Interviewer: A tryptophan sits in a loop of our target, a glutathione peroxidase from fabid plants.

The target sequence is: MTTKDPKSVYDFVVKDAKGDDVDLSFYKGKVLLIVNVASQCGLTNSNYTELNQLYDKYKDQGLEILAFPCNQFGKQEPESNDKIVDFVCSRFKSEFPIFDKIEVNGDNSAPLYKFLKLGKWGIFGDDIQWNFSKFVVDKNGQVVGRYYPTTSPLSLERDIHQLLGIS

The starting minibinder, 67 residues long, is: GNPLDARPIEALIRQIRLNRRRLRRARRKFDESSSGRLREKIEEYIAHLLAMIDIFEGALRRKLAAQ

The predicted pose of the binder on its target:
């Protein structure tokens, strides 16, 4: 049996909000926007609004948004997965998938997030800075961008448009 | 009062101090950098730190005013 280092996001299995396995190779060929989210953050309303705008515009052209609830920043995502999904769907009418709540920093960080952080993004370390940090993944499963929480989702539109190949 | 109320104030103060320390380091690194690409990345980080400090300071002011 041969163990290999992960080469793309497609080498990972994550849990959906119900706790079921989702193999990320399911998303092959899509541009992915991967975001750690929280329901009780000062950035919540603007980020969900703009994420929905991006998704509505580009979902049929190959954009997928993968949202991972995380309670590590200010304890601003304390609720269970089902309550998180209910809140997001009822408040923002979001249609992109919300996954199982995870940790993104520390020894117990999700393997996907350990991989996402390997791109040598930070001059001052690679830890996730706060709620609504963003990673952009190209159609080959390669992480091609990382953006701070305070970078708005709509500010990524030009990069996403180019990666989708519809410029 | 409620120990949970006291914990958020202390956590806000720790975050402000942490981000101000990071800001000083980032500004020093910017001054030392000669690469335009690197300076641009540092400026993005500085903008993020300033925004986070504003968010935490605003939250702290609201909590103190509510006491």

How do they meet?

Designer: That tryptophan, target W130, touches Q15 on the binder's first helix and M52 and F56 on its second. Both helices also cover target I123 and F124, and the second reaches target L43, Y148, P149 and T150. All structures and outcomes here are computed and would need confirming by experiment.

Interviewer: Call the best design so far the template. My claim is that E44W+H48Y binds better than the starting one. Agree or disagree?

Designer: Disagree; it is predicted to bind worse. On helix 2, binder H48 rests against target Y148 and P149 and hydrogen-bonds to T150, while binder E44 only grazes Y148. Larger rings may crowd this patch, but the variant has no reliable pose to show it.

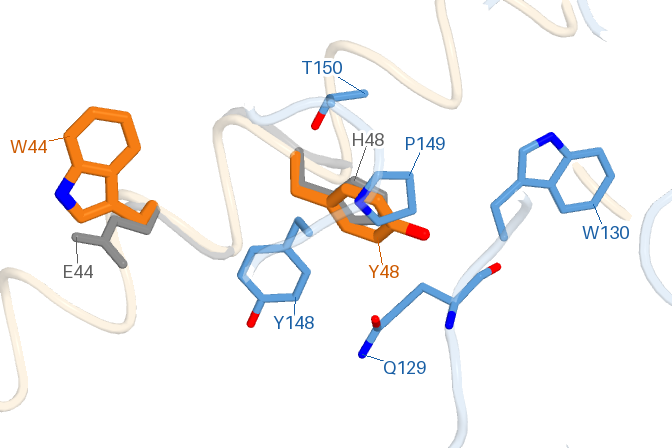
E44W+H48Y overlaid on the template's pose near target Y148, P149 and T150, with old side chains gray, new ones orange and target residues blue. Each close-up shows one of several predicted models, with close polar atoms joined by dashes; the text follows the consensus of the predictions, so the two can differ.

Interviewer: Does K41V+E44Q leave binding unchanged?

Designer: No, predicted binding goes down. These helix 2 residues merely brush target I123 and Y148, respectively. Both lose their charge and the placement becomes uncertain, but such faint contacts don't explain the decline.

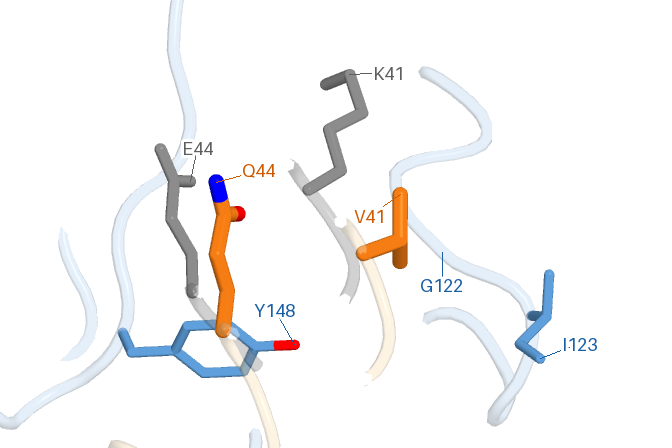
K41V+E44Q beside target G122, I123 and Y148.

Interviewer: Rate A26M+L38I: helps, hurts, or neutral?

Designer: It hurts, by prediction. Binder A26, on helix 1, sits against target F124, and L38, on helix 2, skims target I123. Methionine may be too long for alanine's space, though no dependable pose supports that.

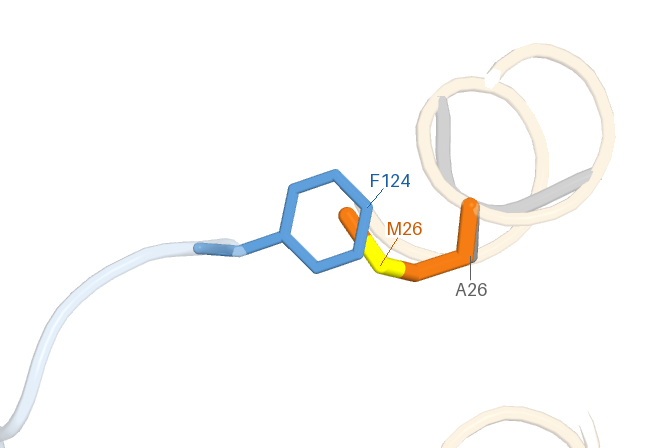
A26M overlaid on the template's pose beside target F124.

Interviewer: Does L4D make a better or a worse binder?

Designer: A far better one, as modelled. L4, in the binder's opening loop, has no lasting contact. Aspartate hydrogen-bonds to target Q76 and the backbone of G42, so its short carboxylate probably anchors the loop to these polar groups. This becomes the template.

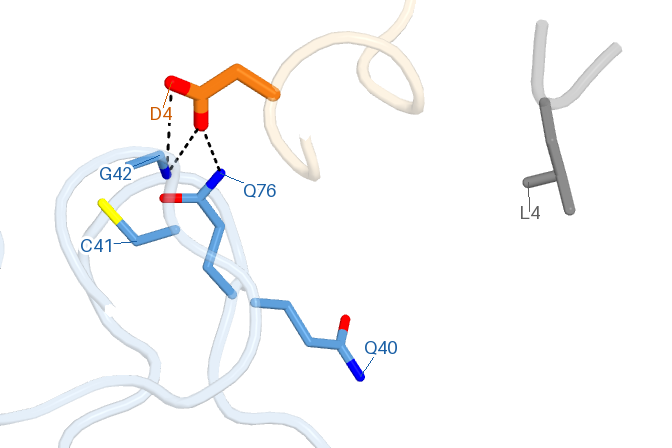
L4D near target G42 and Q76, with the old binder overlaid on the new pose.

Interviewer: Is D4S likely to gain or lose affinity?

Designer: It is expected to lose a great deal. Serine gives up those hydrogen bonds and just grazes target Q40. Other template contacts go too: binder P3 against target Q40 and C41, and binder R7 against target W130. Shorter and uncharged, serine seems unable to hold the loop.

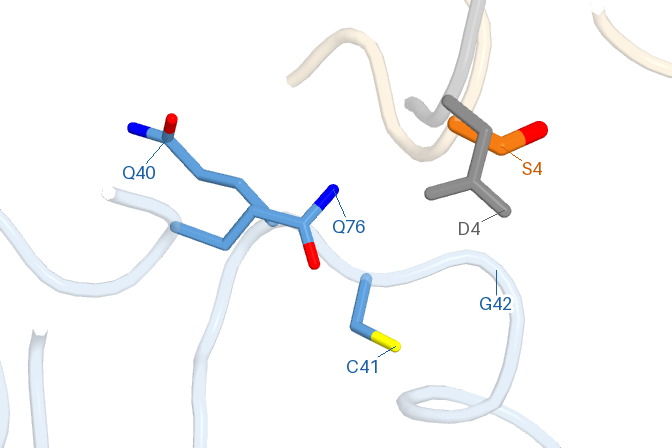
D4S beside target Q40, G42 and Q76.

Interviewer: I claim D4H+M52I beats the template. Agree?

Designer: Disagree; computed binding is worse. Histidine finds no stable partner, and the same P3 and R7 contacts vanish. At binder position 52, branched isoleucine keeps target T150 but loses W130, while binder L38 gains target I123. Either swap could be responsible.

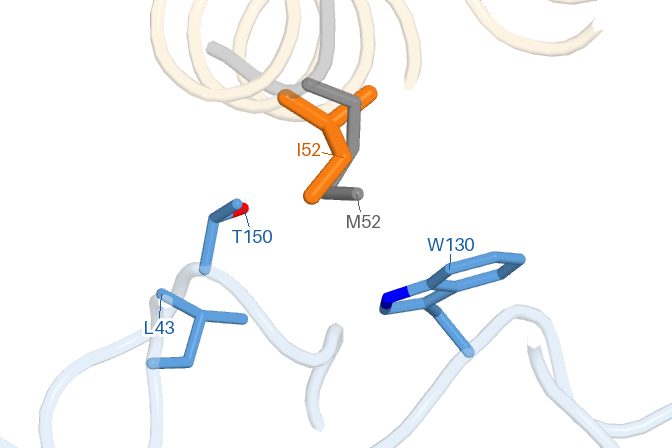
M52I beside target L43, W130 and T150.

Interviewer: Is binding unchanged by H48D?

Designer: No, predicted binding falls steeply. The ring that lies against target Y148 and P149 and bonds to T150 is gone, and no trustworthy pose emerges. A small, charged side chain probably suits this largely nonpolar patch poorly.

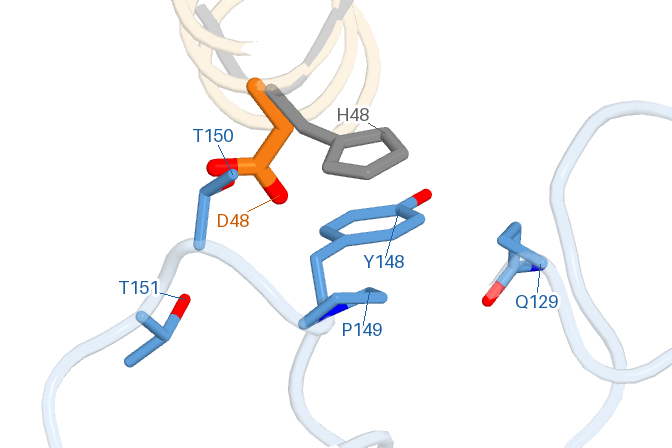
H48D overlaid on the template's pose near target Y148, P149 and T150.

Interviewer: How does P3A+Q15F rate?

Designer: It hurts badly in the prediction. It replaces the binder proline touching target Q40 and C41 and the glutamine touching W130. Losing proline's rigidity may loosen the loop, but with paired swaps and an unresolved pose, that is conjecture.

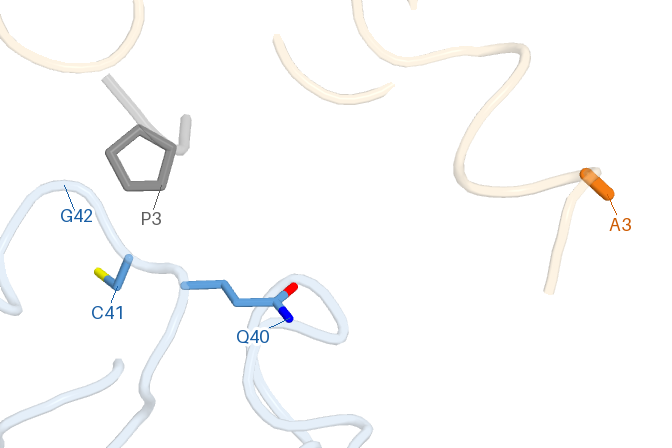
P3A overlaid on the template's pose near target Q40, C41 and G42.

Interviewer: Better or worse with P3V+A26G?

Designer: Far worse, as computed. Valine makes no steady contact where proline meets target Q40 and C41, and glycine hardly reaches F124. The binder shifts, losing D4's hydrogen bonds and R7's contact with target W130. Both swaps add backbone freedom, which may unsettle the fit.

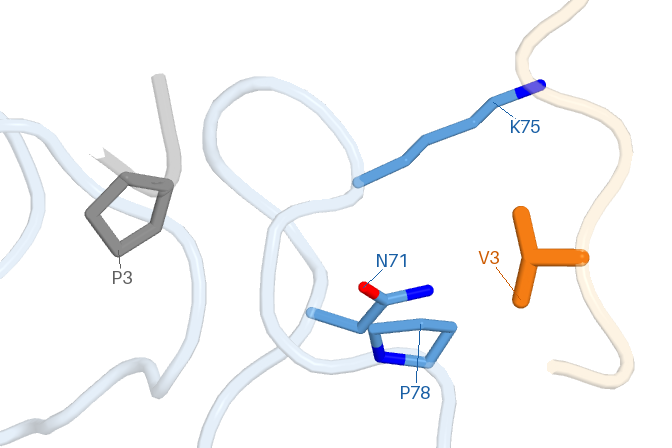
P3V near target N71, K75 and P78, with the old binder overlaid on the new pose.

Interviewer: Should Y45W+A51L gain or lose affinity?

Designer: It is predicted to lose heavily. On helix 2, Y45 spans target F124 and Y148, and A51 meets target T150. Both swaps add bulk where the fit may already be close, but the new contacts can't be established.

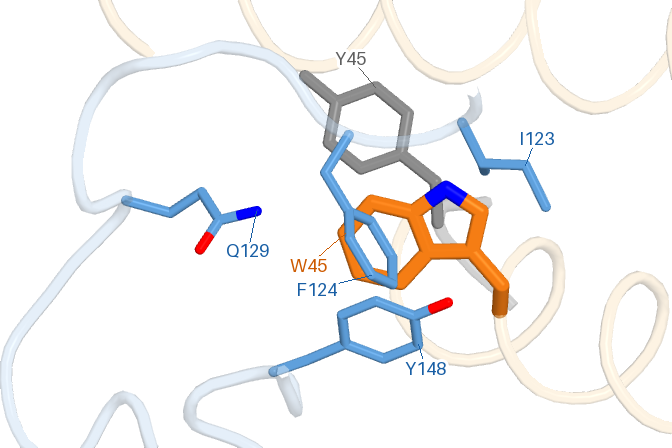
Y45W among target I123, F124, Q129 and Y148.

Interviewer: This round's claim is that F56Y improves on the template. Agree or disagree?

Designer: Disagree; modelled binding is far worse. Tyrosine still lies against target W130, as phenylalanine does, though binder R7 loses its contact there. The added hydroxyl may be costly to bury; the contacts alone hardly explain so large a drop.

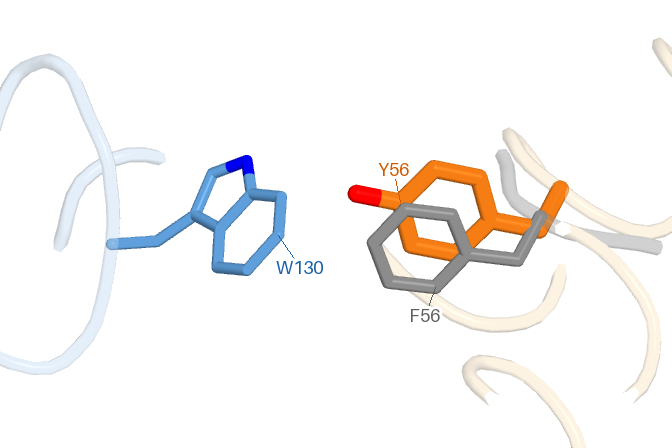
F56Y beside target W130.

Interviewer: Does A11F+H48F leave binding where it is?

Designer: No, predicted binding goes up. On helix 1, F11 reaches target G74, where alanine has no regular contact. Binder F48 gives up histidine's hydrogen bond but fits against target Q129, Y148, P149 and T150. Binder R7 trades target W130 for a hydrogen bond to G74's backbone, and binder A26 leaves target F124. Broader nonpolar packing plausibly helps, though neither swap can take sole credit. Both enter the template.

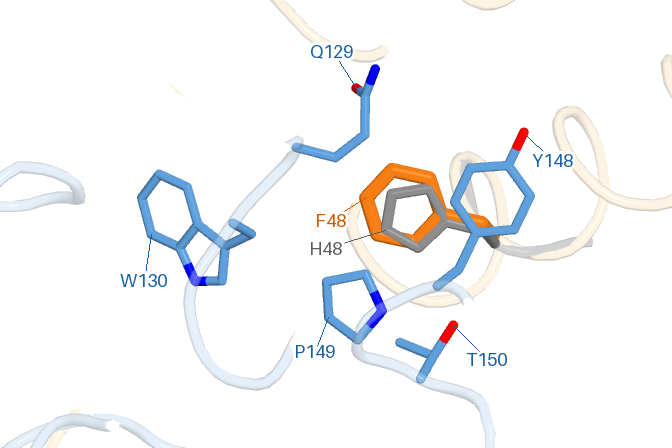
H48F among target Q129, Y148, P149 and T150.

Interviewer: D4K: helps, hurts, or neutral?

Designer: It hurts computed binding. Lysine loses aspartate's bond to target G42 and finds no replacement. Binder P3 leaves target Q40 and C41, and binder R7 loses target G74. Long and positive, lysine cannot accept hydrogen bonds, which this spot appears to require.

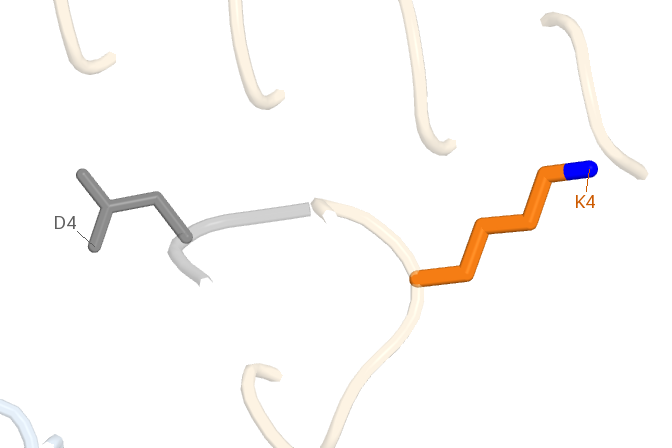
D4K with the old binder overlaid on the new pose and no target residue close enough to draw.

Interviewer: Does R25M+Y45Q give a better or a worse binder?

Designer: A much worse one, by prediction. Binder R25 and Y45 meet target F124 from different helices. Methionine makes no lasting contact, glutamine keeps only target Y148, and binder K29 loses target I123. Uncovering the greasy I123 and F124 pair is a likely cost.

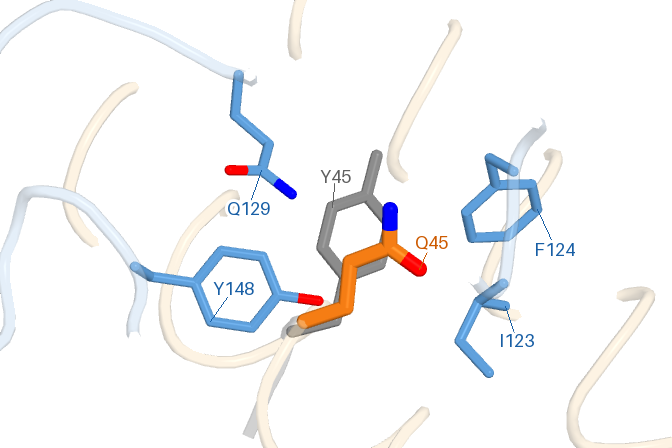
Y45Q among target I123, F124 and Y148.

Interviewer: Would M52S+F56L gain or lose affinity?

Designer: A large loss is expected. Binder M52 and F56 both cover target W130, and M52 also touches T150. Smaller side chains presumably leave the broad tryptophan ring poorly covered, although this variant cannot be placed with confidence.

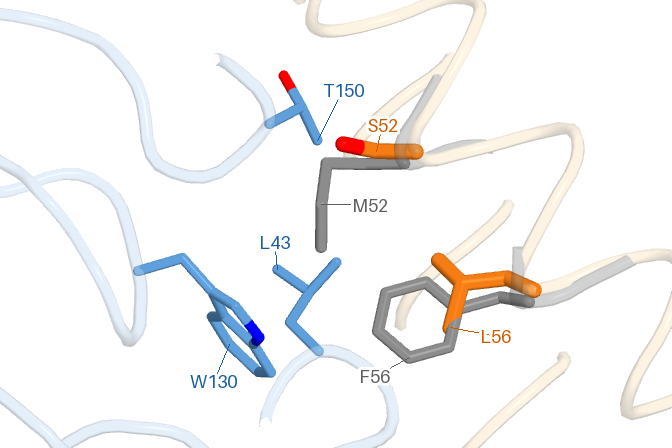
M52S+F56L overlaid on the template's pose near target L43, W130 and T150.

Interviewer: Suppose I claim A51Y binds better than the template.

Designer: I disagree; it is predicted to bind worse. Tyrosine keeps alanine's contact with target T150 and adds L43. Binder F48 exchanges target T150 for W130, and binder A26 regains target F124. The bulk may nudge helix 2 out of its preferred fit, despite the added contacts.

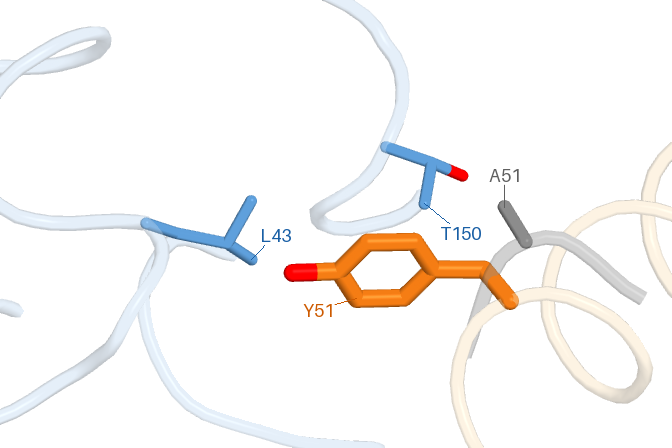
A51Y beside target L43 and T150.

Interviewer: Does R7L+L18K leave binding unchanged?

Designer: No, modelled binding goes up. In the binder's loop, leucine replaces arginine's hydrogen bond to target G74 with packing against G74 and Q76. Position 18, on helix 1, has no steady contact before or after. Binder F11 gains target W130 as Q15 loses it, and binder A26 returns to target F124. The contacts point toward L7, but this round doesn't separate the swaps. Both are kept.

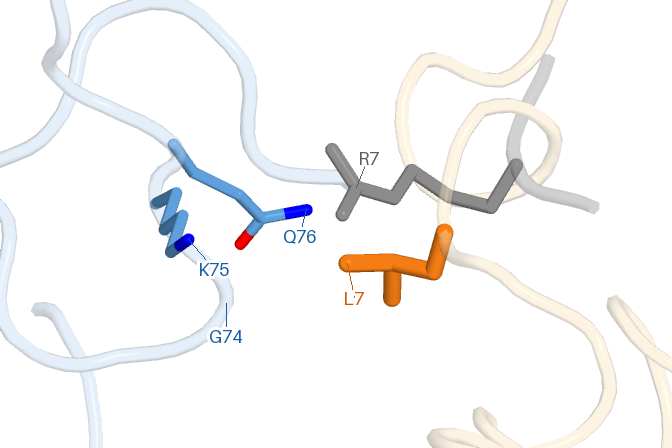
R7L beside target G74, K75 and Q76.

Interviewer: Which design is best overall?

Designer: The one carrying L4D+R7L+A11F+L18K+H48F. It is predicted to bind far better than the start, with a confidently modelled interface.

Its sequence is: GNPDDALPIEFLIRQIRKNRRRLRRARRKFDESSSGRLREKIEEYIAFLLAMIDIFEGALRRKLAAQ

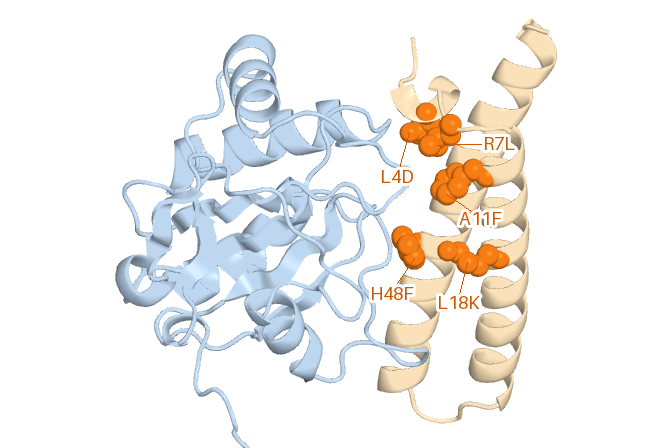
The final complex, with the target pale blue, the binder pale orange and side chains that differ from the start as orange spheres.

Interviewer: So what does this target want from a binder?

Designer: The predictions most clearly favor aspartate at binder position 4, hydrogen-bonding to target G42 and Q76. Around it, on evidence from paired swaps, they favor nonpolar packing: binder P3 against target Q40 and C41, L7 against G74 and Q76, and F11 between G74 and W130.

Along the helices, they favor binder M52 and F56 over target W130, phenylalanine at 48 against target Q129 and Y148 through T150, and a small alanine at 51. Target I123 and F124 are best covered by binder R25, A26, K29, L38, I42 and the aromatic Y45.

Single swaps argue against leucine, serine or lysine at binder position 4, aspartate at 48, and tyrosine at 51 or 56. Paired swaps suggest, less firmly, that a binder should avoid replacing its P3 or thinning the cover over target F124 and W130.